Designing a minibinder against a Paracoccaceae thioesterase

The surface covered by the binder, on a thioesterase from a Paracoccaceae bacterium, was a patch of helices near the enzyme's N-terminal tail. An isoleucine and a tryptophan offered nonpolar footholds there, among acidic side chains and lysines. Nothing was tested at the bench: all structures and effects on binding were computed.

The target sequence was: MKNHSSNENKSPFVTDIKCVLPEWIDYNGHMNVAYYTLVFDEALDDFLDEIGIGESYVKINHNGPYALQANYHYLSELLEGENFRVKIFLVDVSDKCFHAALEIVSEKDYKVAAVCEQITMNVDLIKRKANQYPNWVRAKFDKMISNQEGVQLPKQIGKSLGLRH

The starting minibinder, 90 residues long, was: DDYEFVVLKVTPNNDDATAEVDVELDGDEVTITVTLTIPGEDPLTETEVITDDGIFELGKKYIIPVVLTDPNGDEQVVLVTIKLVPRDDD

The predicted pose of the binder on its target:
């Protein structure tokens, strides 16, 4: 009889198991950086679907995500056929945007293979303009931020490009 | 008439609340009715109507927010996950 949303208490959001495909491997035997980007993008879609602002939101509410900025850190390689999950942390939110940090975590050794930060804007797809999140979405983001208190965020957040001399 | 919606998941934003959901498909109109019960309060009922202009694909899941306003003016939200499937015995 009762229906509960127990997944809303988890922090960070964690995807199902994913696998490094043969076509993601370049001539050097390493995962092509374009496919790291694909992995992060698909994981963000999984997150958006879970909170209710994914494909249904686009098709029914005519609002959708628009990436404004992303930052990537490549920390260790993933091998062909290696299983992994993506963790997604909600770093900050505003009326029209959210800041997420994503970690690709190997299921082999539980090391963080790569980190992405992304600022994503809510867009009214009919007017083609930035739009405020609905109240129910903002409330969900606020709850997720509250539930992350005490959770260690990725240490790469906020780091600028720069050579270490 | 060859298809119907099944309800896969009902998720109130209030952890203490329960919700009952009915989904009807009539022509191209999808009608979702939610009754939300918060302990110690009278039930709330709200209906969402969506015109299916090619939105719903067979076998795909869709998350539909239903917003209910309580007597104090506060918003409650129930996320209803539905899926279009073939009807039995047709």
């Amino acid at each position: 009889m009762k229906n509960h949303s127990s997944n809303e208490n988890k922090s960070p959001f964690v995807t199902d198991i994913k696998c490094v495909l043969p076509e993601w491997i370049d001539y050097n035997g390493h995962m092509n950086v374009a496919y790291y980007t694909l992995v992060f993008d698909e994981a963000l879609d999984d997150f958006l679907d879970e909170i209710g602002i994914g494909e249904s939101y686009v098709k029914i509410n005519h609002n959708g995500p628009y990436a404004l900025q992303a930052n990537y850190h490549y920390l260790s390689e993933l091998l062909e056929g290696e299983n992994f999950r993506v963790k997604i942390f909600l770093v900050d939110v505003s009326d029209k945007c959210f800041h997420a940090a994503l970690e690709i975590v190997s299921e082999k050794d539980y090391k963080v293979a790569a980190v992405c930060e992304q600022i994503t804007m809510n867009v009214d797809l009919i007017k083609r303009k930035a739009n405020q999140y609905p109240n129910w979405v903002r409330a969900k983001f606020d709850k997720m931020i509250s539930n992350q208190e005490g959770v260690q965020l990725p240490k790469q957040i906020g780091k600028s490009l720069g050579l270490r001399h | 008439d060859d298809y119907e919606f099944v309800v896969l998941k009902v998720t109130p934003n209030n952890d203490d609340a329960t919700a009952e959901v009915d989904v009807e498909l009539d022509g191209d109109e999808v009608t979702i009715t939610v009754t939300l019960t918060i302990p110690g309060e009278d039930p709330l009922t709200e209906t969402e109507v969506i015109t299916d202009d090619g939105i719903f694909e067979l076998g795909k899941k869709y998350i539909i927010p239903v917003v209910l306003t309580d007597p104090n003016g506060d918003e409650q939200v129930v996320l209803v996950t539905i899926k279009l499937v073939p009807r039995d015995d047709d």

In the starting complex, binder I50, I55 and F56 gathered around target I60, while binder P65, V77 and L79 rested against target W136. Between these groups, binder Y62 lay on target S56, and binder I63 touched target G52 and made a backbone hydrogen bond to that serine. Salt bridges joined binder D15, E57 and K60 to target K143, K59 and E55, respectively. This design served as the first running best.

Trial 1. The swap P65->M, in the binder's fifth strand, was predicted to bind far worse. Proline had sat against target W136, whereas with methionine the binder could not be placed reliably. A long, flexible side chain may have been a poor substitute for the compact ring, and the starting design stayed.

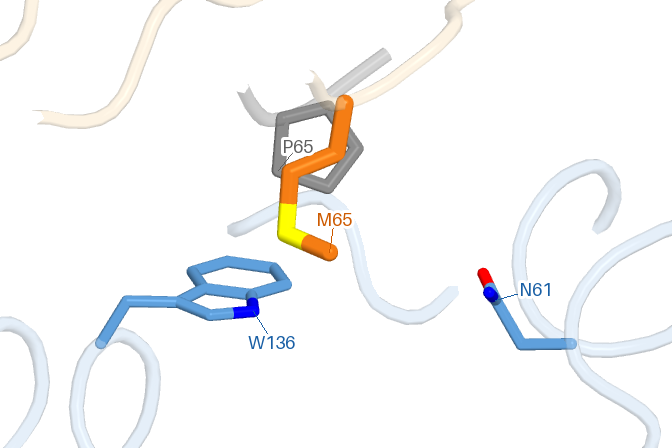
The swap P65->M is shown near target N61 and W136, with the old side chain in gray, the new one in orange and target residues in blue. These views use one predicted model apiece and draw its polar contacts as dashes; the text counts only contacts that most of the models share.

Trial 2. With F56->L, in a binder loop, predicted affinity was lower. Phenylalanine had leaned on target I60, and the leucine variant had no dependable binding arrangement. Leucine is also nonpolar, so the broader aromatic surface probably mattered in this design. The swap was dropped.

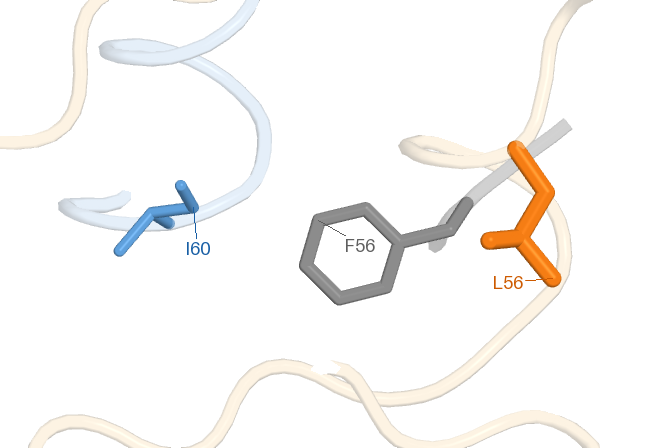
The swap F56->L is shown beside target I60.

Trial 3. Combining E57->W in the same loop with L79->I in the sixth strand was expected to hurt greatly. Binder E57 had paired with target K59, despite the like charge of target E55 nearby, and binder L79 had touched target W136. No trustworthy complex emerged for the variant. Either losing the charge pair or moving the side chain's branch closer to the backbone could have been responsible, and neither swap was kept.

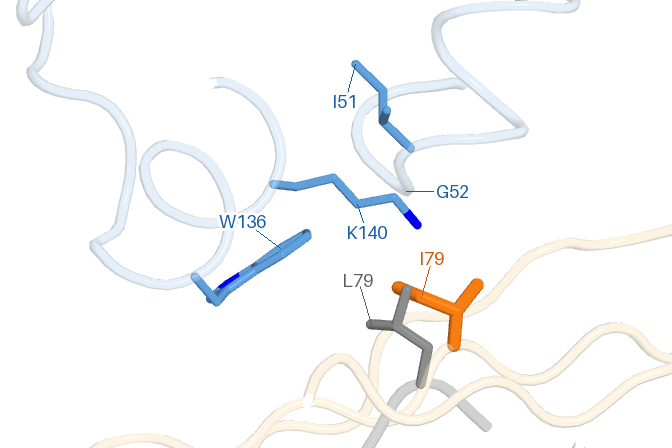
The swap L79->I is shown with target I51, G52, W136 and K140.

Trial 4. The swap T11->R, in the first strand, was predicted to bind better. Threonine had only grazed target S5 and E8. Arginine reached target E50, forming a salt bridge with its side chain and a hydrogen bond to its backbone, which suggested that a long, positive residue suited this acidic spot. Elsewhere, binder V7, I63 and L79 picked up contacts with target M1, D49 and G52, respectively. This became the running best.

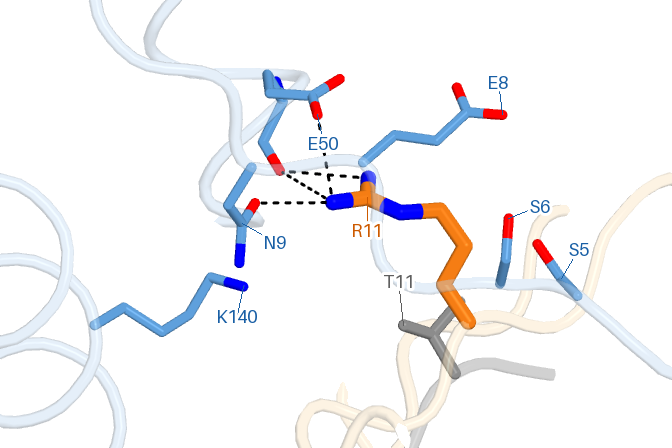
The swap T11->R is shown among target S5, S6, E8, N9, E50 and K140.

Trial 5. Together, N13->D in a loop and L44->R in the fourth strand gave a much higher predicted affinity. Asparagine had made a backbone hydrogen bond with target N7, while aspartate formed a salt bridge with target K140. Binder position 44 had no lasting contact before or after, and binder L79 left target W136. The new charge pair was the more visible explanation, but the swaps were not tested separately. Both were carried forward.

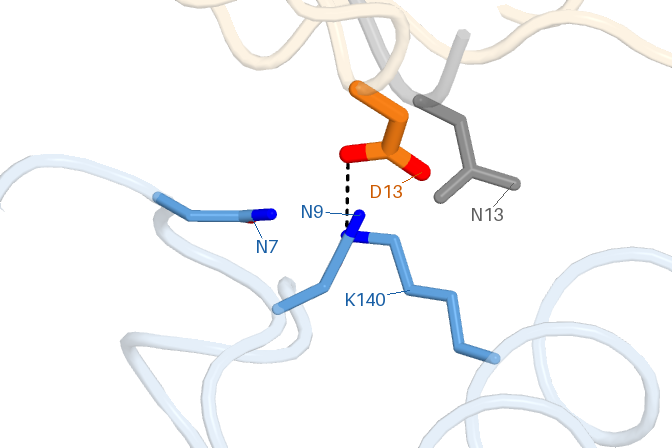
The swap N13->D is shown with target N7, N9 and K140.

Trial 6. The pair I55->E, in a loop, and L79->E, in the sixth strand, was predicted to bind far worse. The original side chains had rested on target I60 and G52, respectively, and the variant found no convincing placement. Burying a carboxylate is costly, which could have counted against either glutamate. The running best was unchanged.

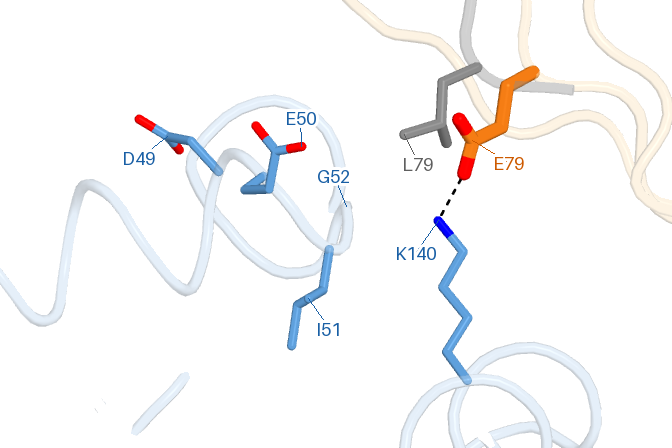
The swap L79->E is shown near target D49, E50, I51, G52 and K140.

Trial 7. With R11->S in the first strand and P65->F in the fifth, predicted affinity fell sharply. Arginine had by then been forming salt bridges with target E8 and E50, whereas serine made no stable contact. Phenylalanine still touched target W136 and also reached target Y57 and N61, but the binder shifted position. The lost charge, the added bulk or both may have outweighed the extra packing, and the pair was discarded.

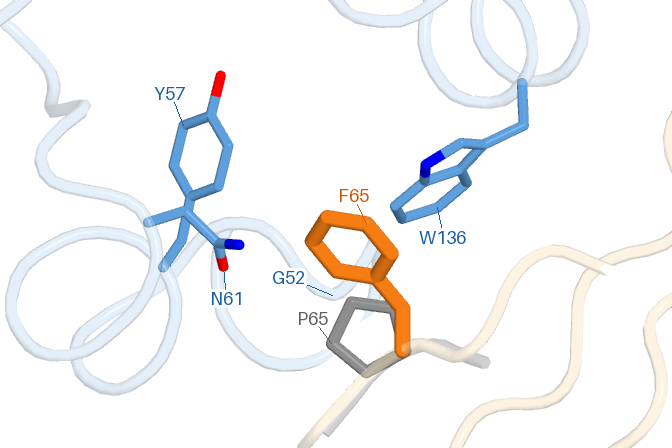
The swap P65->F is shown with target G52, Y57, N61 and W136.

Trial 8. The swaps D2->P, in the binder's opening loop, and Y62->H, in the fifth strand, were expected to help. Binder position 2 engaged the target in neither form. Tyrosine had simply lain against target S56, while histidine hydrogen-bonded to it, plausibly a better match for a small hydroxyl group, although neither swap was isolated. Binder I63 gave up its backbone bond to that serine and binder F56 left target I60, while binder I55 and P65 gained contacts with target K59 and Y57, respectively. Both swaps joined the running best.

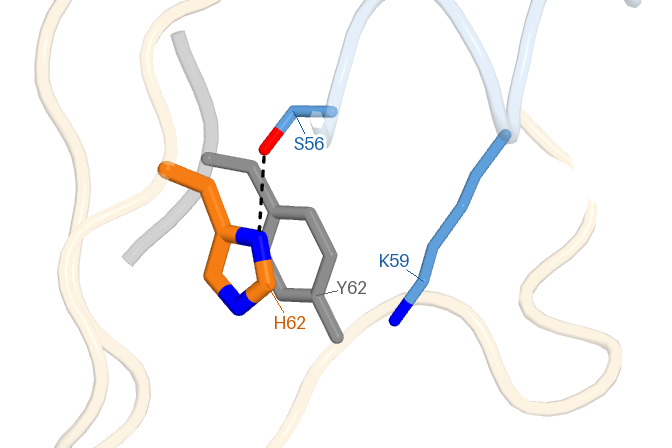
The swap Y62->H is shown beside target S56 and K59.

Trial 9. A design with I64->V in the fifth strand and L79->Y in the sixth was predicted to bind much worse. Valine settled on target I60, which isoleucine had only brushed. Tyrosine kept leucine's contact with target G52, and it also touched target I51 and hydrogen-bonded to its backbone. These local gains did not explain the result. The cost may have lain elsewhere, since binder V7, V10 and H62 lost their interactions with target M1, N3 and S56, respectively. Neither swap was retained.

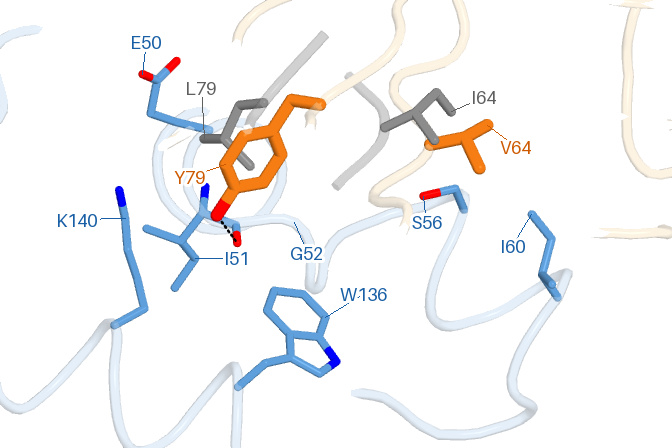
The swaps L79->Y and I64->V are shown with target E50, I51, G52, S56, I60, W136 and K140.

Trial 10. Pairing I63->Q in the fifth strand with V77->W in the sixth lowered predicted affinity greatly. Isoleucine had pressed against target D49, which glutamine hardly reached. Tryptophan extended valine's contact with target W136 to target A139 and K140, but the binder moved, and its D13 lost the salt bridge to that lysine. The large ring may have crowded the site, though the glutamine could also have contributed. The running best stood.

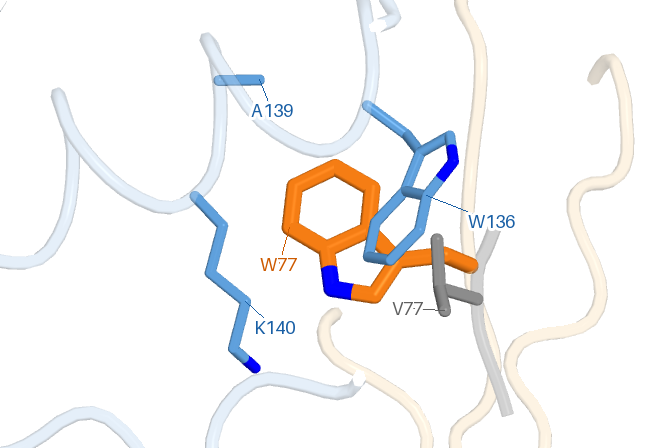
The swap V77->W is shown against target W136, A139 and K140.

Trial 11. The swaps E20->P, in the second strand, and I55->N, in a loop, were expected to hurt severely. Glutamate had formed a salt bridge with target K2, while proline made no persistent contact. Asparagine kept isoleucine's contact with target K59 but not with target I60. The binder also changed position, and its E57 lost the salt bridge to target K59. Separate parts of the interface had apparently weakened at once, and both swaps were set aside.

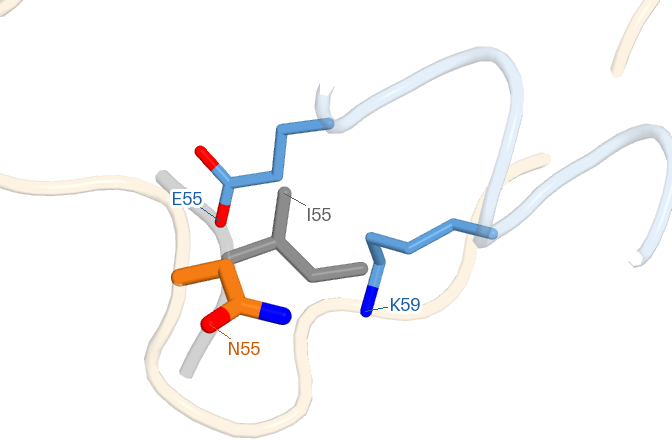
The swap I55->N is shown near target E55 and K59, with the old binder superimposed on the new placement.

Trial 12. With K9->Y in the first strand and E75->A in the sixth, the design was predicted to bind far worse. Binder position 9 had no regular partner on the target either way, and alanine removed only a glancing contact with target N135 and W136, so the swapped sites explained little. The effect may have been indirect: binder R11 and H62 lost their hydrogen bonds to the target E50 backbone and target S56, and binder P65 left target Y57. The pair was not kept.

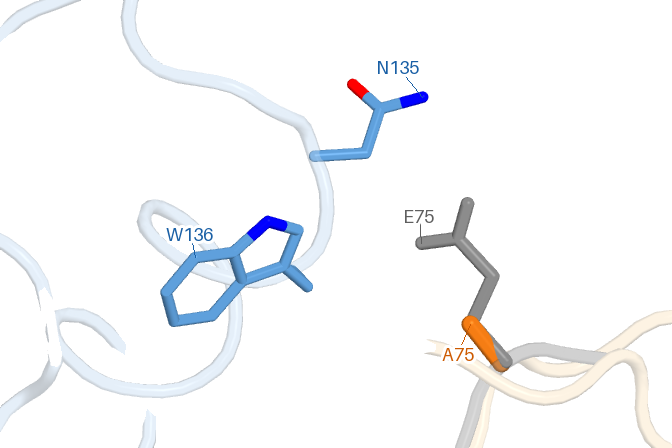
The swap E75->A is shown beside target N135 and W136.

Trial 13. The swap E20->P returned, now with K60->W in a loop, and predicted affinity was much lower. The original residues had formed salt bridges with target K2 and E55, respectively, and neither replacement held on to the target. Binder V7 and V10 also let go of the target's tail. Proline lacks a backbone NH and may have disturbed the second strand, but it was never tried alone there. The running best remained.

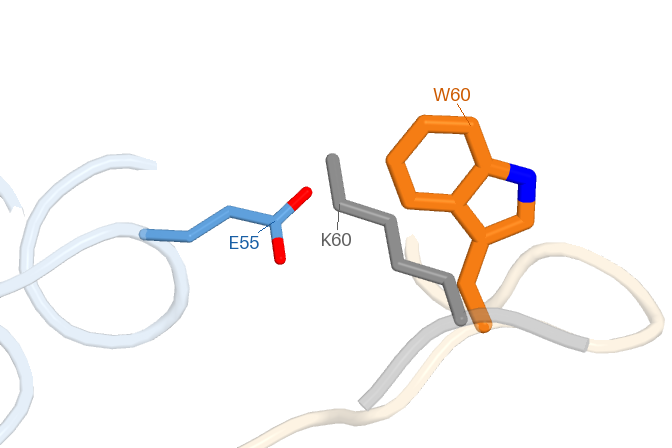
The swap K60->W is shown with target E55.

Trial 14. The single loop swap D13->F left predicted affinity about the same. Phenylalanine gave up the salt bridge to target K140 but still lay against that lysine and also reached target W136. Nonpolar contact seemed to compensate for the charge pair, implying that a negative charge was not essential here. Aspartate stayed in the running best.

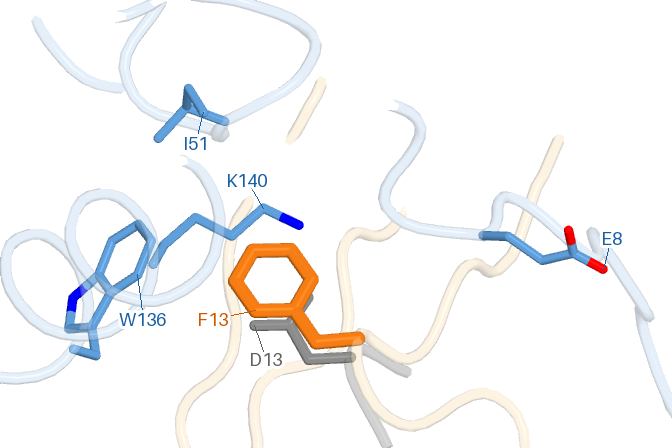
The swap D13->F is shown among target E8, I51, W136 and K140.

Trial 15. The reversion D13->N, together with A19->K in the second strand, was predicted to bind far worse. Aspartate had paired with target K140, and alanine had made a backbone hydrogen bond with target N3. Neither new residue kept a steady contact, and the binder shifted. Read with trials 5 and 14, this suggested that binder position 13 benefited from engaging target K140 by either charge or packing, although the swap at position 19 may have caused some or all of the loss. Both were dropped.

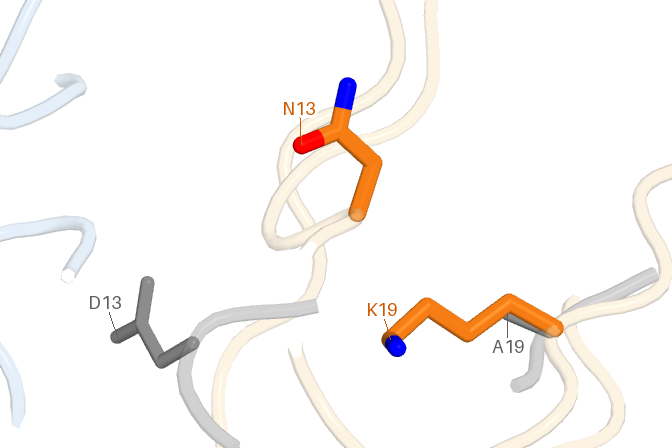
The swaps D13->N and A19->K are shown with the old binder superimposed on the new placement and no target residue near enough to draw.

The best design overall was the one from trial 8, which carried D2->P, T11->R, N13->D, L44->R and Y62->H. It was predicted to bind far better than the start, and its interface was modelled with confidence.

Its sequence was: DPYEFVVLKVRPDNDDATAEVDVELDGDEVTITVTLTIPGEDPRTETEVITDDGIFELGKKHIIPVVLTDPNGDEQVVLVTIKLVPRDDD

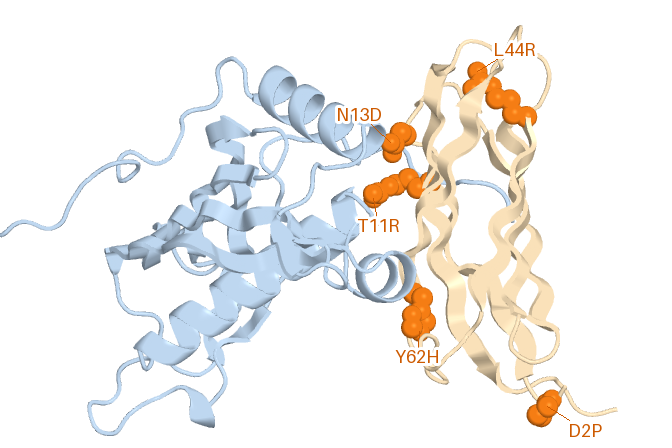
The whole final complex is shown with the target in pale blue, the binder in pale orange and the side chains that differ from the start as orange spheres.

For this target, the predictions favored compact nonpolar contacts bordered by matched charges. Binder P65, V67 and V77 covered target W136, binder I50 and I55 covered target I60, and binder L79 lay over target G52. Around them, the clearest preference was for arginine at binder position 11, facing target E50. Position 13 did about equally well with aspartate or phenylalanine against target K140, and a hydrogen-bonding histidine at position 62 appeared to suit target S56. The favored design also kept binder E20, E57 and K60 opposite target K2, K59 and E55, and held the target's tail through packing by binder V7, V10 and P12 and backbone hydrogen bonds from binder A17, A19 and V21.

The predictions disfavored methionine at binder position 65 and, in the starting design, leucine at 56. Paired swaps argued less directly against polar residues at 55 and 63, large aromatics at 65 and 77, proline at 20, and replacing the binder's A19, K60 or L79. Extra local contact was a poor guide by itself, since larger side chains that touched more of the target often came with a displaced binder or lost interactions elsewhere.